Biochemist: What is the target, and where does the binder sit?

Structural biologist: It is a DUF1569 domain-containing protein from Flavobacteriaceae. The site is mostly helices and loops, mixing hydrophobic side chains with histidines and lysines. All the structures and binding outcomes here are computed predictions, not measurements.

Biochemist: The target's sequence is: MKKELLLIQKHLGDIDKVNLKISKANVGWHLDHTLKVINSVSDFLIKSEPKEYKKTFHLLRSITFAVGAFPRGKAKAPKKVLPPKNILKEDIEHQLKLAYENIKLIKELEDHKNFMHPIFKQLNKQQTFKFLKIHTNHHLKIVKSILK

The starting minibinder, 82 residues long, is: MLSPPGRKRRKFLKLWRKLFEKELKKAFKVFKKALKKYAKENGIDISNIDFDDDSAYGPQYLYYLQDLLPGFDFLKYTSALV

Each variant makes replacements in the reference, meaning the best binder so far, and is compared with it. Is it true that alanine 56 to aspartate with leucine 68 to tyrosine would leave predicted binding unaffected?

Structural biologist: Yes, essentially unaffected, so the start remains the reference. In a binder loop, Asp56 meets target Gly73 and Lys74, where alanine has no lasting contact, but binder Asp54 loses its salt bridge to target Lys76. Position 68 has no steady partner either way.

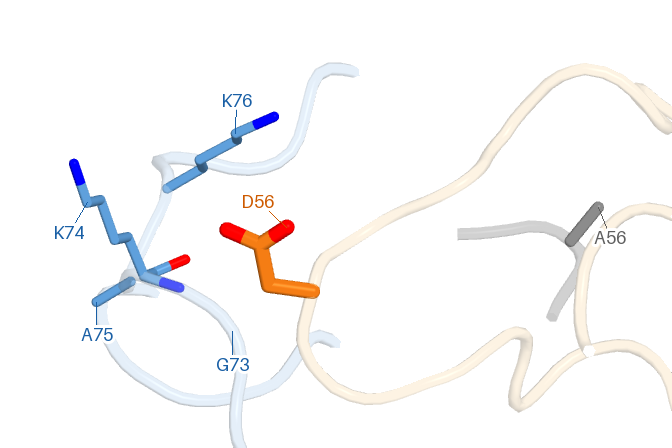
Alanine 56 to aspartate near target Gly73 and Lys74, with the old side chain gray, the new one orange and target residues blue. These views use one predicted model apiece and draw its polar contacts as dashes; some don't hold up in repeat predictions, and the text doesn't count them.

Biochemist: Which direction does predicted binding move with alanine 80 to tyrosine?

Structural biologist: Nowhere; it stays flat. Alanine, in the binder's third helix, only grazes the target. Tyrosine reaches target Val37, Val41 and Phe115, and the contacts don't explain why that brings no gain.

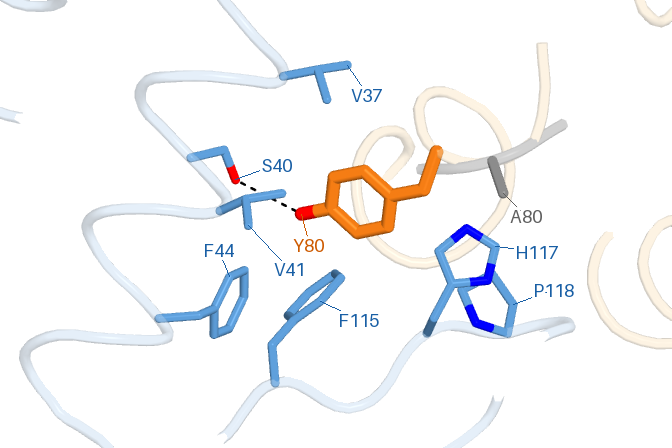
Alanine 80 to tyrosine near target Val37, Val41 and Phe115.

Biochemist: Does tyrosine 64 to isoleucine make the modelled binder stickier?

Structural biologist: No, about equally sticky. This second-helix position loses its contact with target Leu82, which suggests that contact is dispensable.

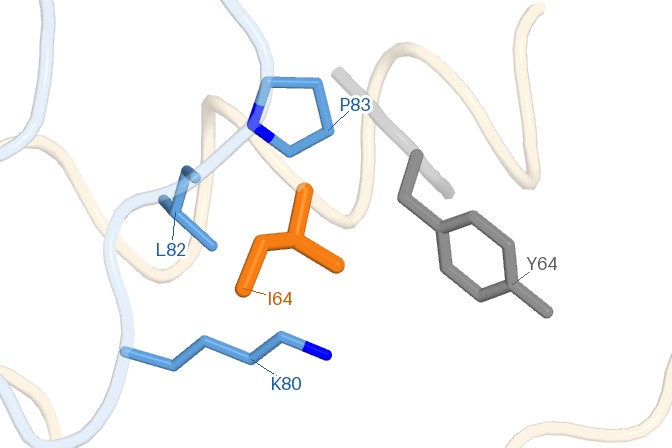
Tyrosine 64 to isoleucine near target Leu82 and Pro83.

Biochemist: Would tryptophan 16 to tyrosine help or hurt the predicted interaction?

Structural biologist: Help, and this variant becomes the reference. From the binder's first helix, either ring lies against target Ile63, Val67 and Pro71 and hydrogen-bonds to Thr64. Tyrosine adds a hydrogen bond to the backbone of target Ala69 and reaches Leu60, so the smaller ring may fit this patch better.

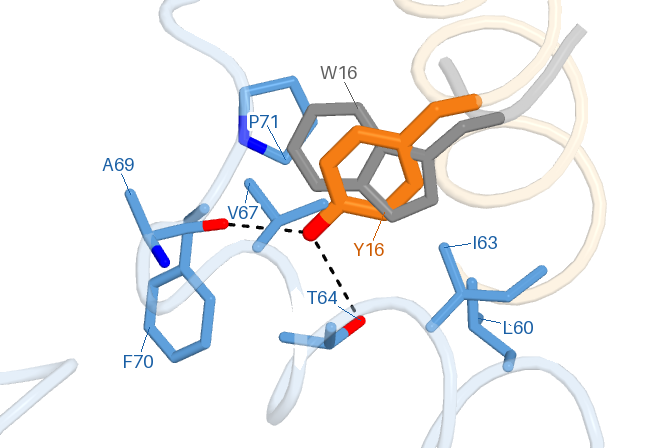
Tryptophan 16 to tyrosine near target Ile63, Thr64 and Ala69.

Biochemist: Would proline 59 to leucine with valine 82 to threonine leave binding unaffected?

Structural biologist: No, predicted binding drops. Proline rests on target Trp29, which leucine only brushes. At the binder's end, threonine loses valine's backbone hydrogen bonds to target His33 and His135. Either replacement could be responsible.

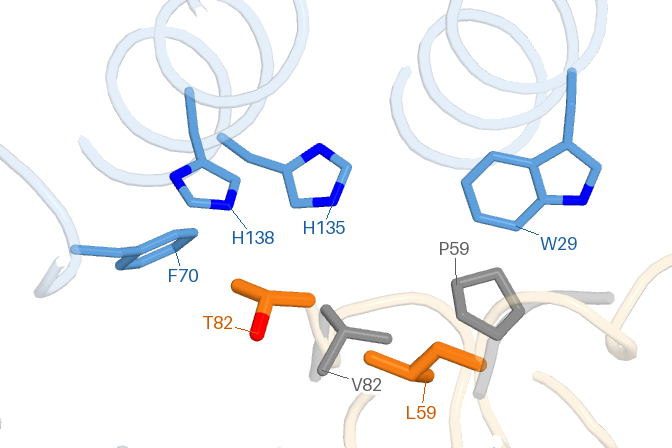
Valine 82 to threonine and proline 59 to leucine near target Trp29, His135 and His138.

Biochemist: Which way does binding move with phenylalanine 20 to tryptophan plus leucine 75 to methionine?

Structural biologist: Upward in the prediction, and both enter the reference. Trp20 keeps phenylalanine's contacts with target Leu60, Phe70, Pro71 and Phe120, adds Ile119, and hydrogen-bonds to Thr64, which phenylalanine's ring cannot do. Met75 stays against target Ser40 and Phe44 but loses Phe115. The two effects can't be separated.

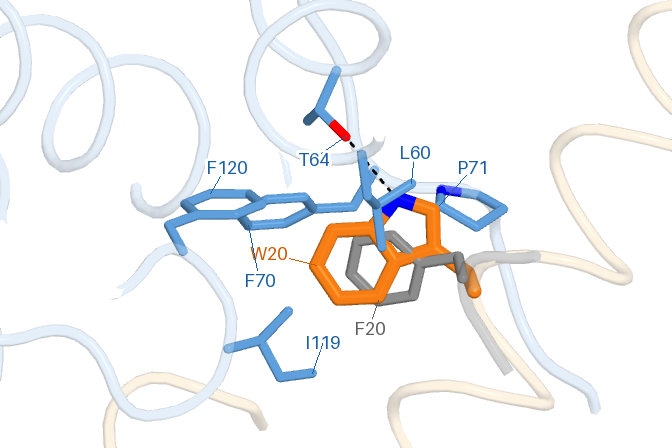
Phenylalanine 20 to tryptophan near target Thr64, Phe70 and Ile119.

Biochemist: Does tyrosine 16 to lysine make the binder stickier?

Structural biologist: No, it is predicted to be far less sticky. Lysine keeps only the contact with target Ile63 and none of tyrosine's hydrogen bonds, while binder Trp20 loses hold of target Thr64. A flexible, charged chain probably suits this hydrophobic patch poorly.

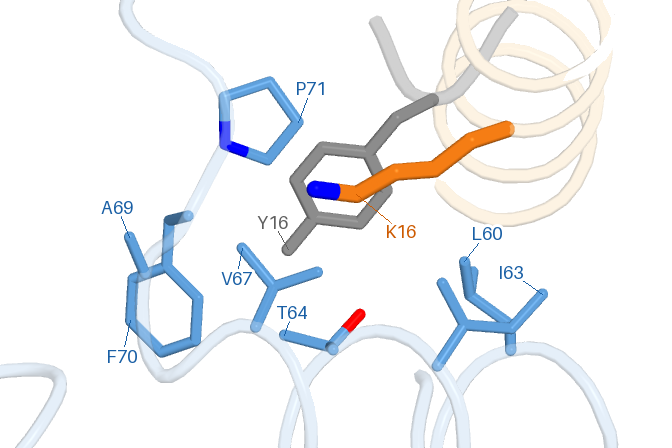
Tyrosine 16 to lysine near target Ile63, Thr64 and Pro71.

Biochemist: Would leucine 81 to isoleucine help or hurt?

Structural biologist: Neither, really, by the prediction. Both isomers sit against target Pro118 and Ile119, presumably offering much the same hydrophobic bulk.

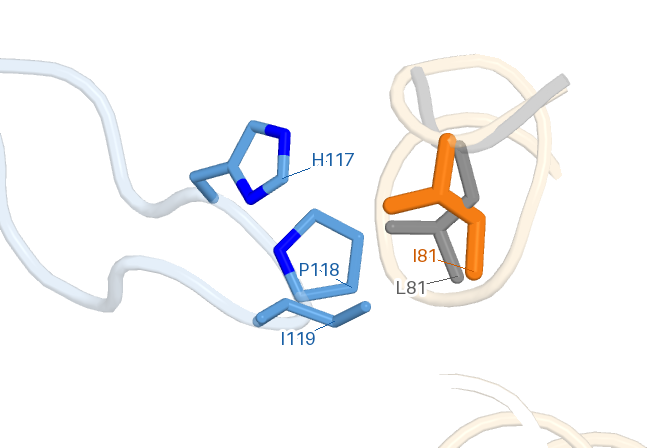
Leucine 81 to isoleucine near target Pro118 and Ile119.

Biochemist: Is it true that tyrosine 16 to phenylalanine with arginine 17 to tyrosine would leave predicted binding unaffected?

Structural biologist: Yes, essentially. Phe16 keeps the ring's packing without the hydrogen bonds to target Thr64 and Ala69, and Tyr17 leans on target Pro71 as arginine does. The ring at 16 may matter more than its hydroxyl, though the second replacement could mask a loss.

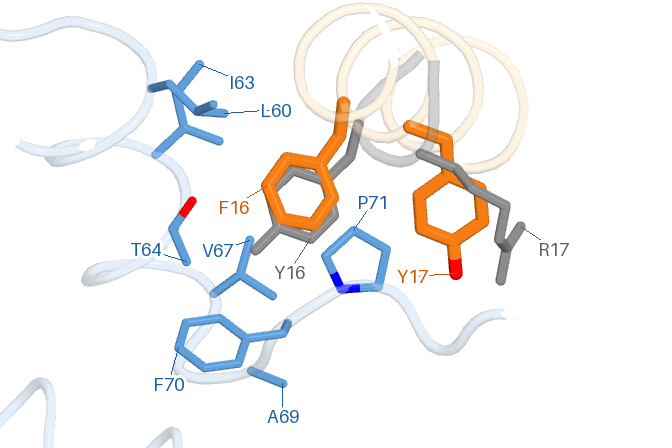
Tyrosine 16 to phenylalanine and arginine 17 to tyrosine near target Thr64 and Pro71.

Biochemist: Which direction does predicted binding take with leucine 81 to tyrosine?

Structural biologist: Downward. Tyrosine still touches target Pro118 and Ile119, but binder Ser79 loses its backbone hydrogen bond to target His33. The larger ring may nudge the third helix out of place.

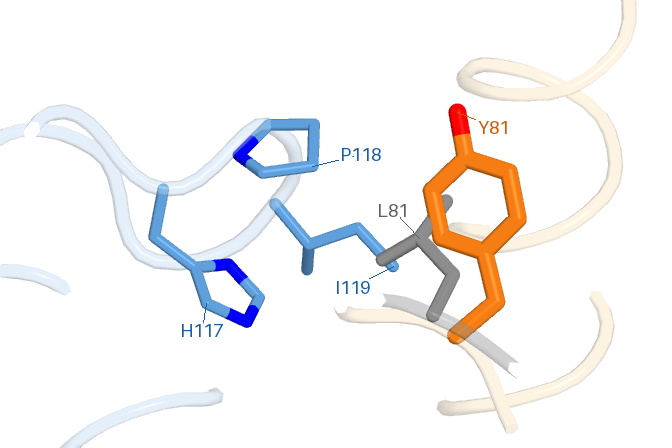
Leucine 81 to tyrosine near target Pro118 and Ile119.

Biochemist: Does glycine 58 to asparagine make the modelled binder stickier?

Structural biologist: No, less sticky. Asparagine reaches target Lys24, where glycine has no steady partner, but binder Gln60 and Tyr61 both leave target Pro78. Perhaps this loop needs glycine's backbone freedom to position the helix that follows.

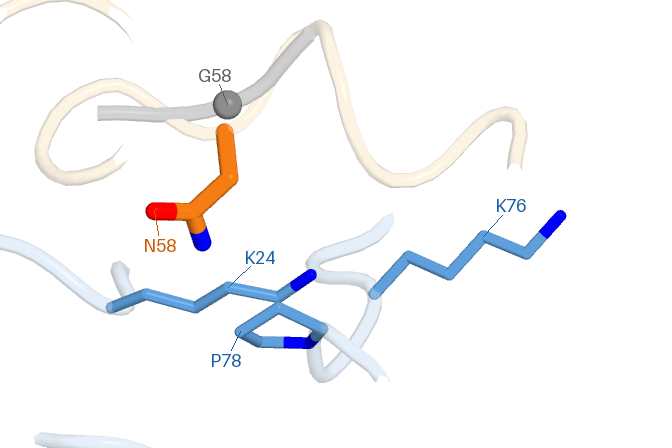
Glycine 58 to asparagine near target Lys24 and Pro78.

Biochemist: Would aspartate 53 to proline with alanine 80 to glycine help or hurt the predicted interaction?

Structural biologist: Hurt. Proline gives up aspartate's hydrogen bond to the backbone of target Lys79, and glycine only skims target Phe131, which alanine rests against. Binder Gln60 and Ser79 also lose hydrogen bonds. Neither replacement can be blamed alone.

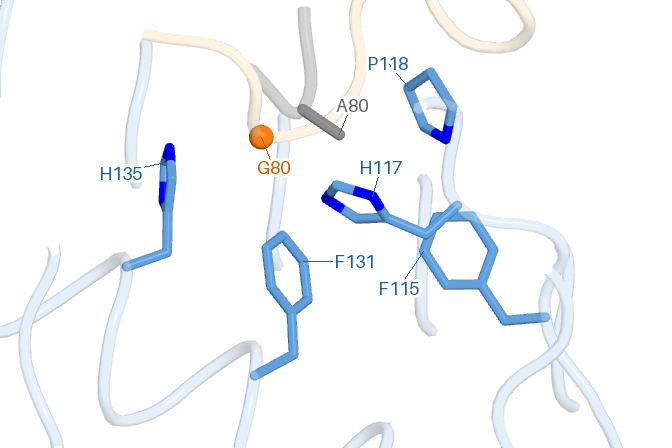
Alanine 80 to glycine near target His117, Phe131 and His135.

Biochemist: Would arginine 17 to valine leave predicted binding unaffected?

Structural biologist: Yes, essentially unaffected. Arginine lies on target Pro71 and valine scarcely reaches it, so that contact seems to contribute little.

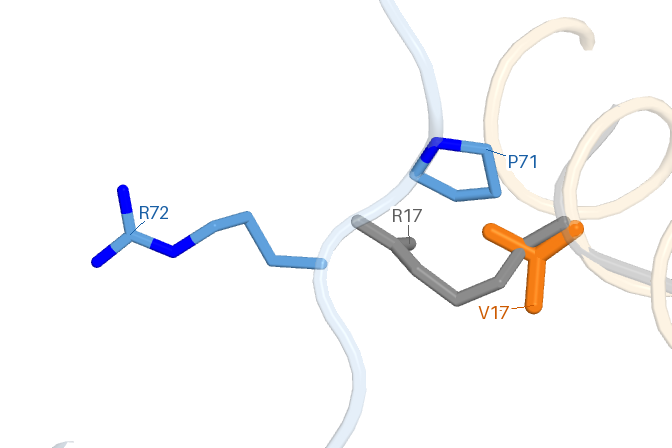
Arginine 17 to valine near target Pro71 and Arg72.

Biochemist: Which way does computed binding move with methionine 75 to serine?

Structural biologist: Downward. Serine keeps the contact with target Phe44 but not Ser40, and binder Ser79's backbone bond to target His33 disappears. A longer, nonpolar chain probably seats the third helix better.

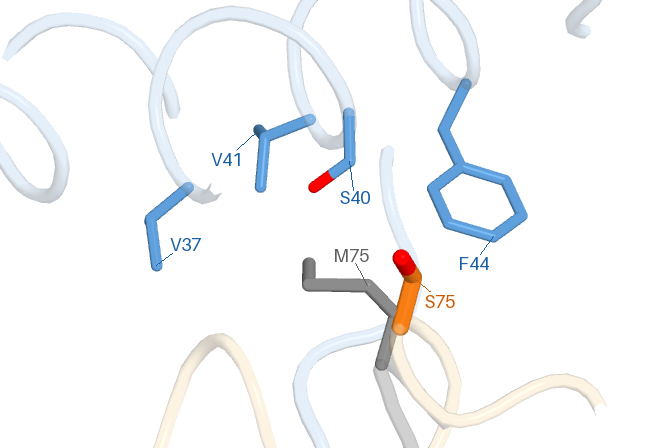
Methionine 75 to serine near target Ser40 and Phe44.

Biochemist: Does glutamine 60 to glutamate make the binder stickier?

Structural biologist: No, it is modelled as about equally sticky. Glutamine hydrogen-bonds to the backbone of target Lys24 and touches Pro78, whereas glutamate simply lies against Lys24. Opposite charges might offset the lost bond, though no salt bridge appears.

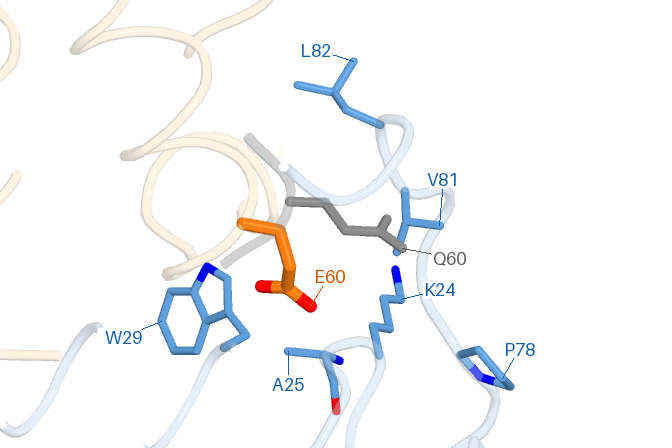
Glutamine 60 to glutamate near target Lys24 and Pro78.

Biochemist: Would alanine 27 to isoleucine help or hurt?

Structural biologist: Hurt, according to the prediction. Alanine touches target Ile119 and isoleucine adds Pro118, but binder Gln60 and Tyr61 come away from target Pro78. Extra bulk on the first helix may shift the whole binder, costing contacts elsewhere.

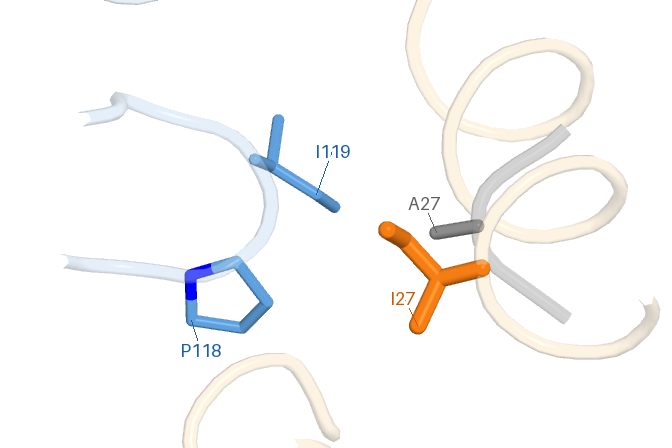
Alanine 27 to isoleucine near target Pro118 and Ile119.

Biochemist: Is it true that alanine 80 to proline would leave binding unaffected?

Structural biologist: No, predicted binding rises, and this becomes the reference. Proline keeps alanine's contact with target Phe131 and adds Pro118. Elsewhere, binder Asp50 gains a salt bridge to target Lys79, and binder Tyr63 a hydrogen bond to the backbone of target His33. The compact, rigid ring may settle the binder's end into a favorable shape.

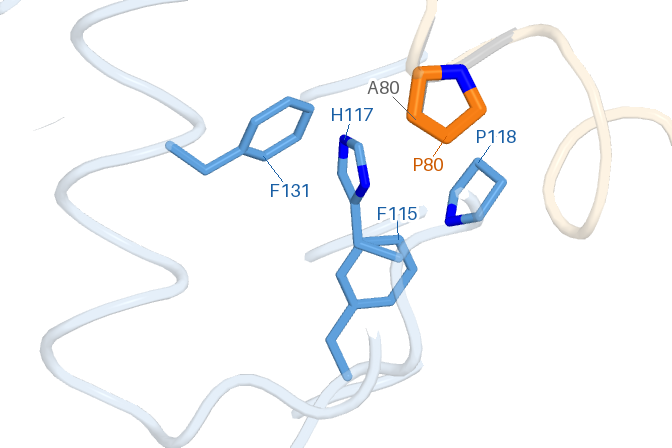
Alanine 80 to proline near target Pro118 and Phe131.

Biochemist: Which direction does predicted binding move with leucine 19 to valine plus proline 59 to leucine?

Structural biologist: It stays flat, so the reference stands. Valine touches target Leu60 as leucine does. Leu59 keeps proline's contacts with target Ala25 and Trp29 and adds His30 and His33, while binder Ser79 loses its bond to that same His33. Leucine is tolerated here, which hints that Thr82 causes the earlier drop, though the backgrounds differ.

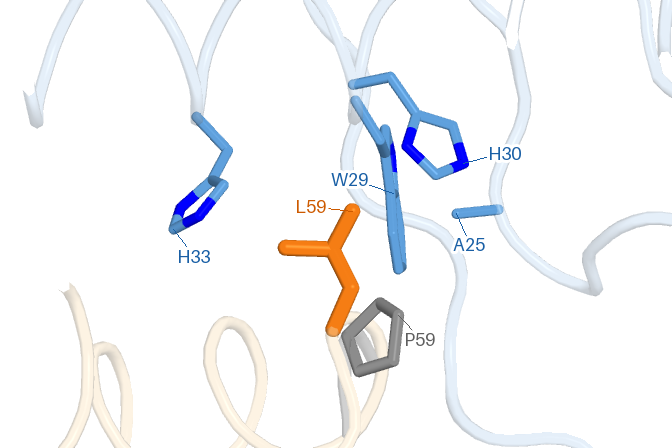
Proline 59 to leucine near target Ala25, Trp29, His30 and His33.

Biochemist: Which design comes out best overall?

Structural biologist: The one carrying tryptophan 16 to tyrosine, phenylalanine 20 to tryptophan, leucine 75 to methionine and alanine 80 to proline. It is predicted to bind far better than the start, with a confidently modelled interface.

Its sequence is: MLSPPGRKRRKFLKLYRKLWEKELKKAFKVFKKALKKYAKENGIDISNIDFDDDSAYGPQYLYYLQDLLPGFDFMKYTSPLV

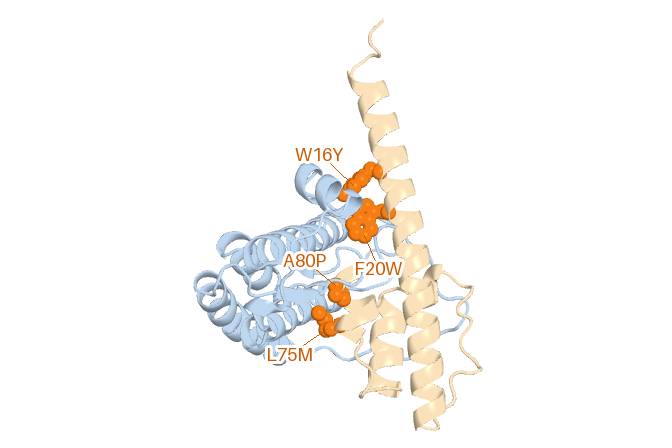
The whole final complex, with the target pale blue, the binder pale orange and side chains that differ from the start as orange spheres.

Biochemist: So what does this target want from a binder?

Structural biologist: The predictions favor aromatic rings at binder positions 16 and 20, against the largely hydrophobic patch around target Leu60, Ile63, Val67 and Pro71. Tyrosine and tryptophan also hydrogen-bond to target Thr64 there. On the binder's third helix, they favor a long nonpolar chain at 75 beside target Phe44, proline at 80 against target Pro118 and Phe131, and leucine or isoleucine at 81 on target Ile119.

Around that core, the binder's loop aspartates pair with target Lys76 and Lys79, and its second helix covers target Trp29. Binder positions 17, 60 and 64 tolerate the replacements tried.

Above all, the predictions disfavor lysine at binder position 16. They also go against serine at 75, tyrosine at 81, and the pairings of Leu59 with Thr82 and Pro53 with Gly80. They favor keeping binder Ala27 and Gly58 small, since the larger side chains tried there gain a local contact while others are lost.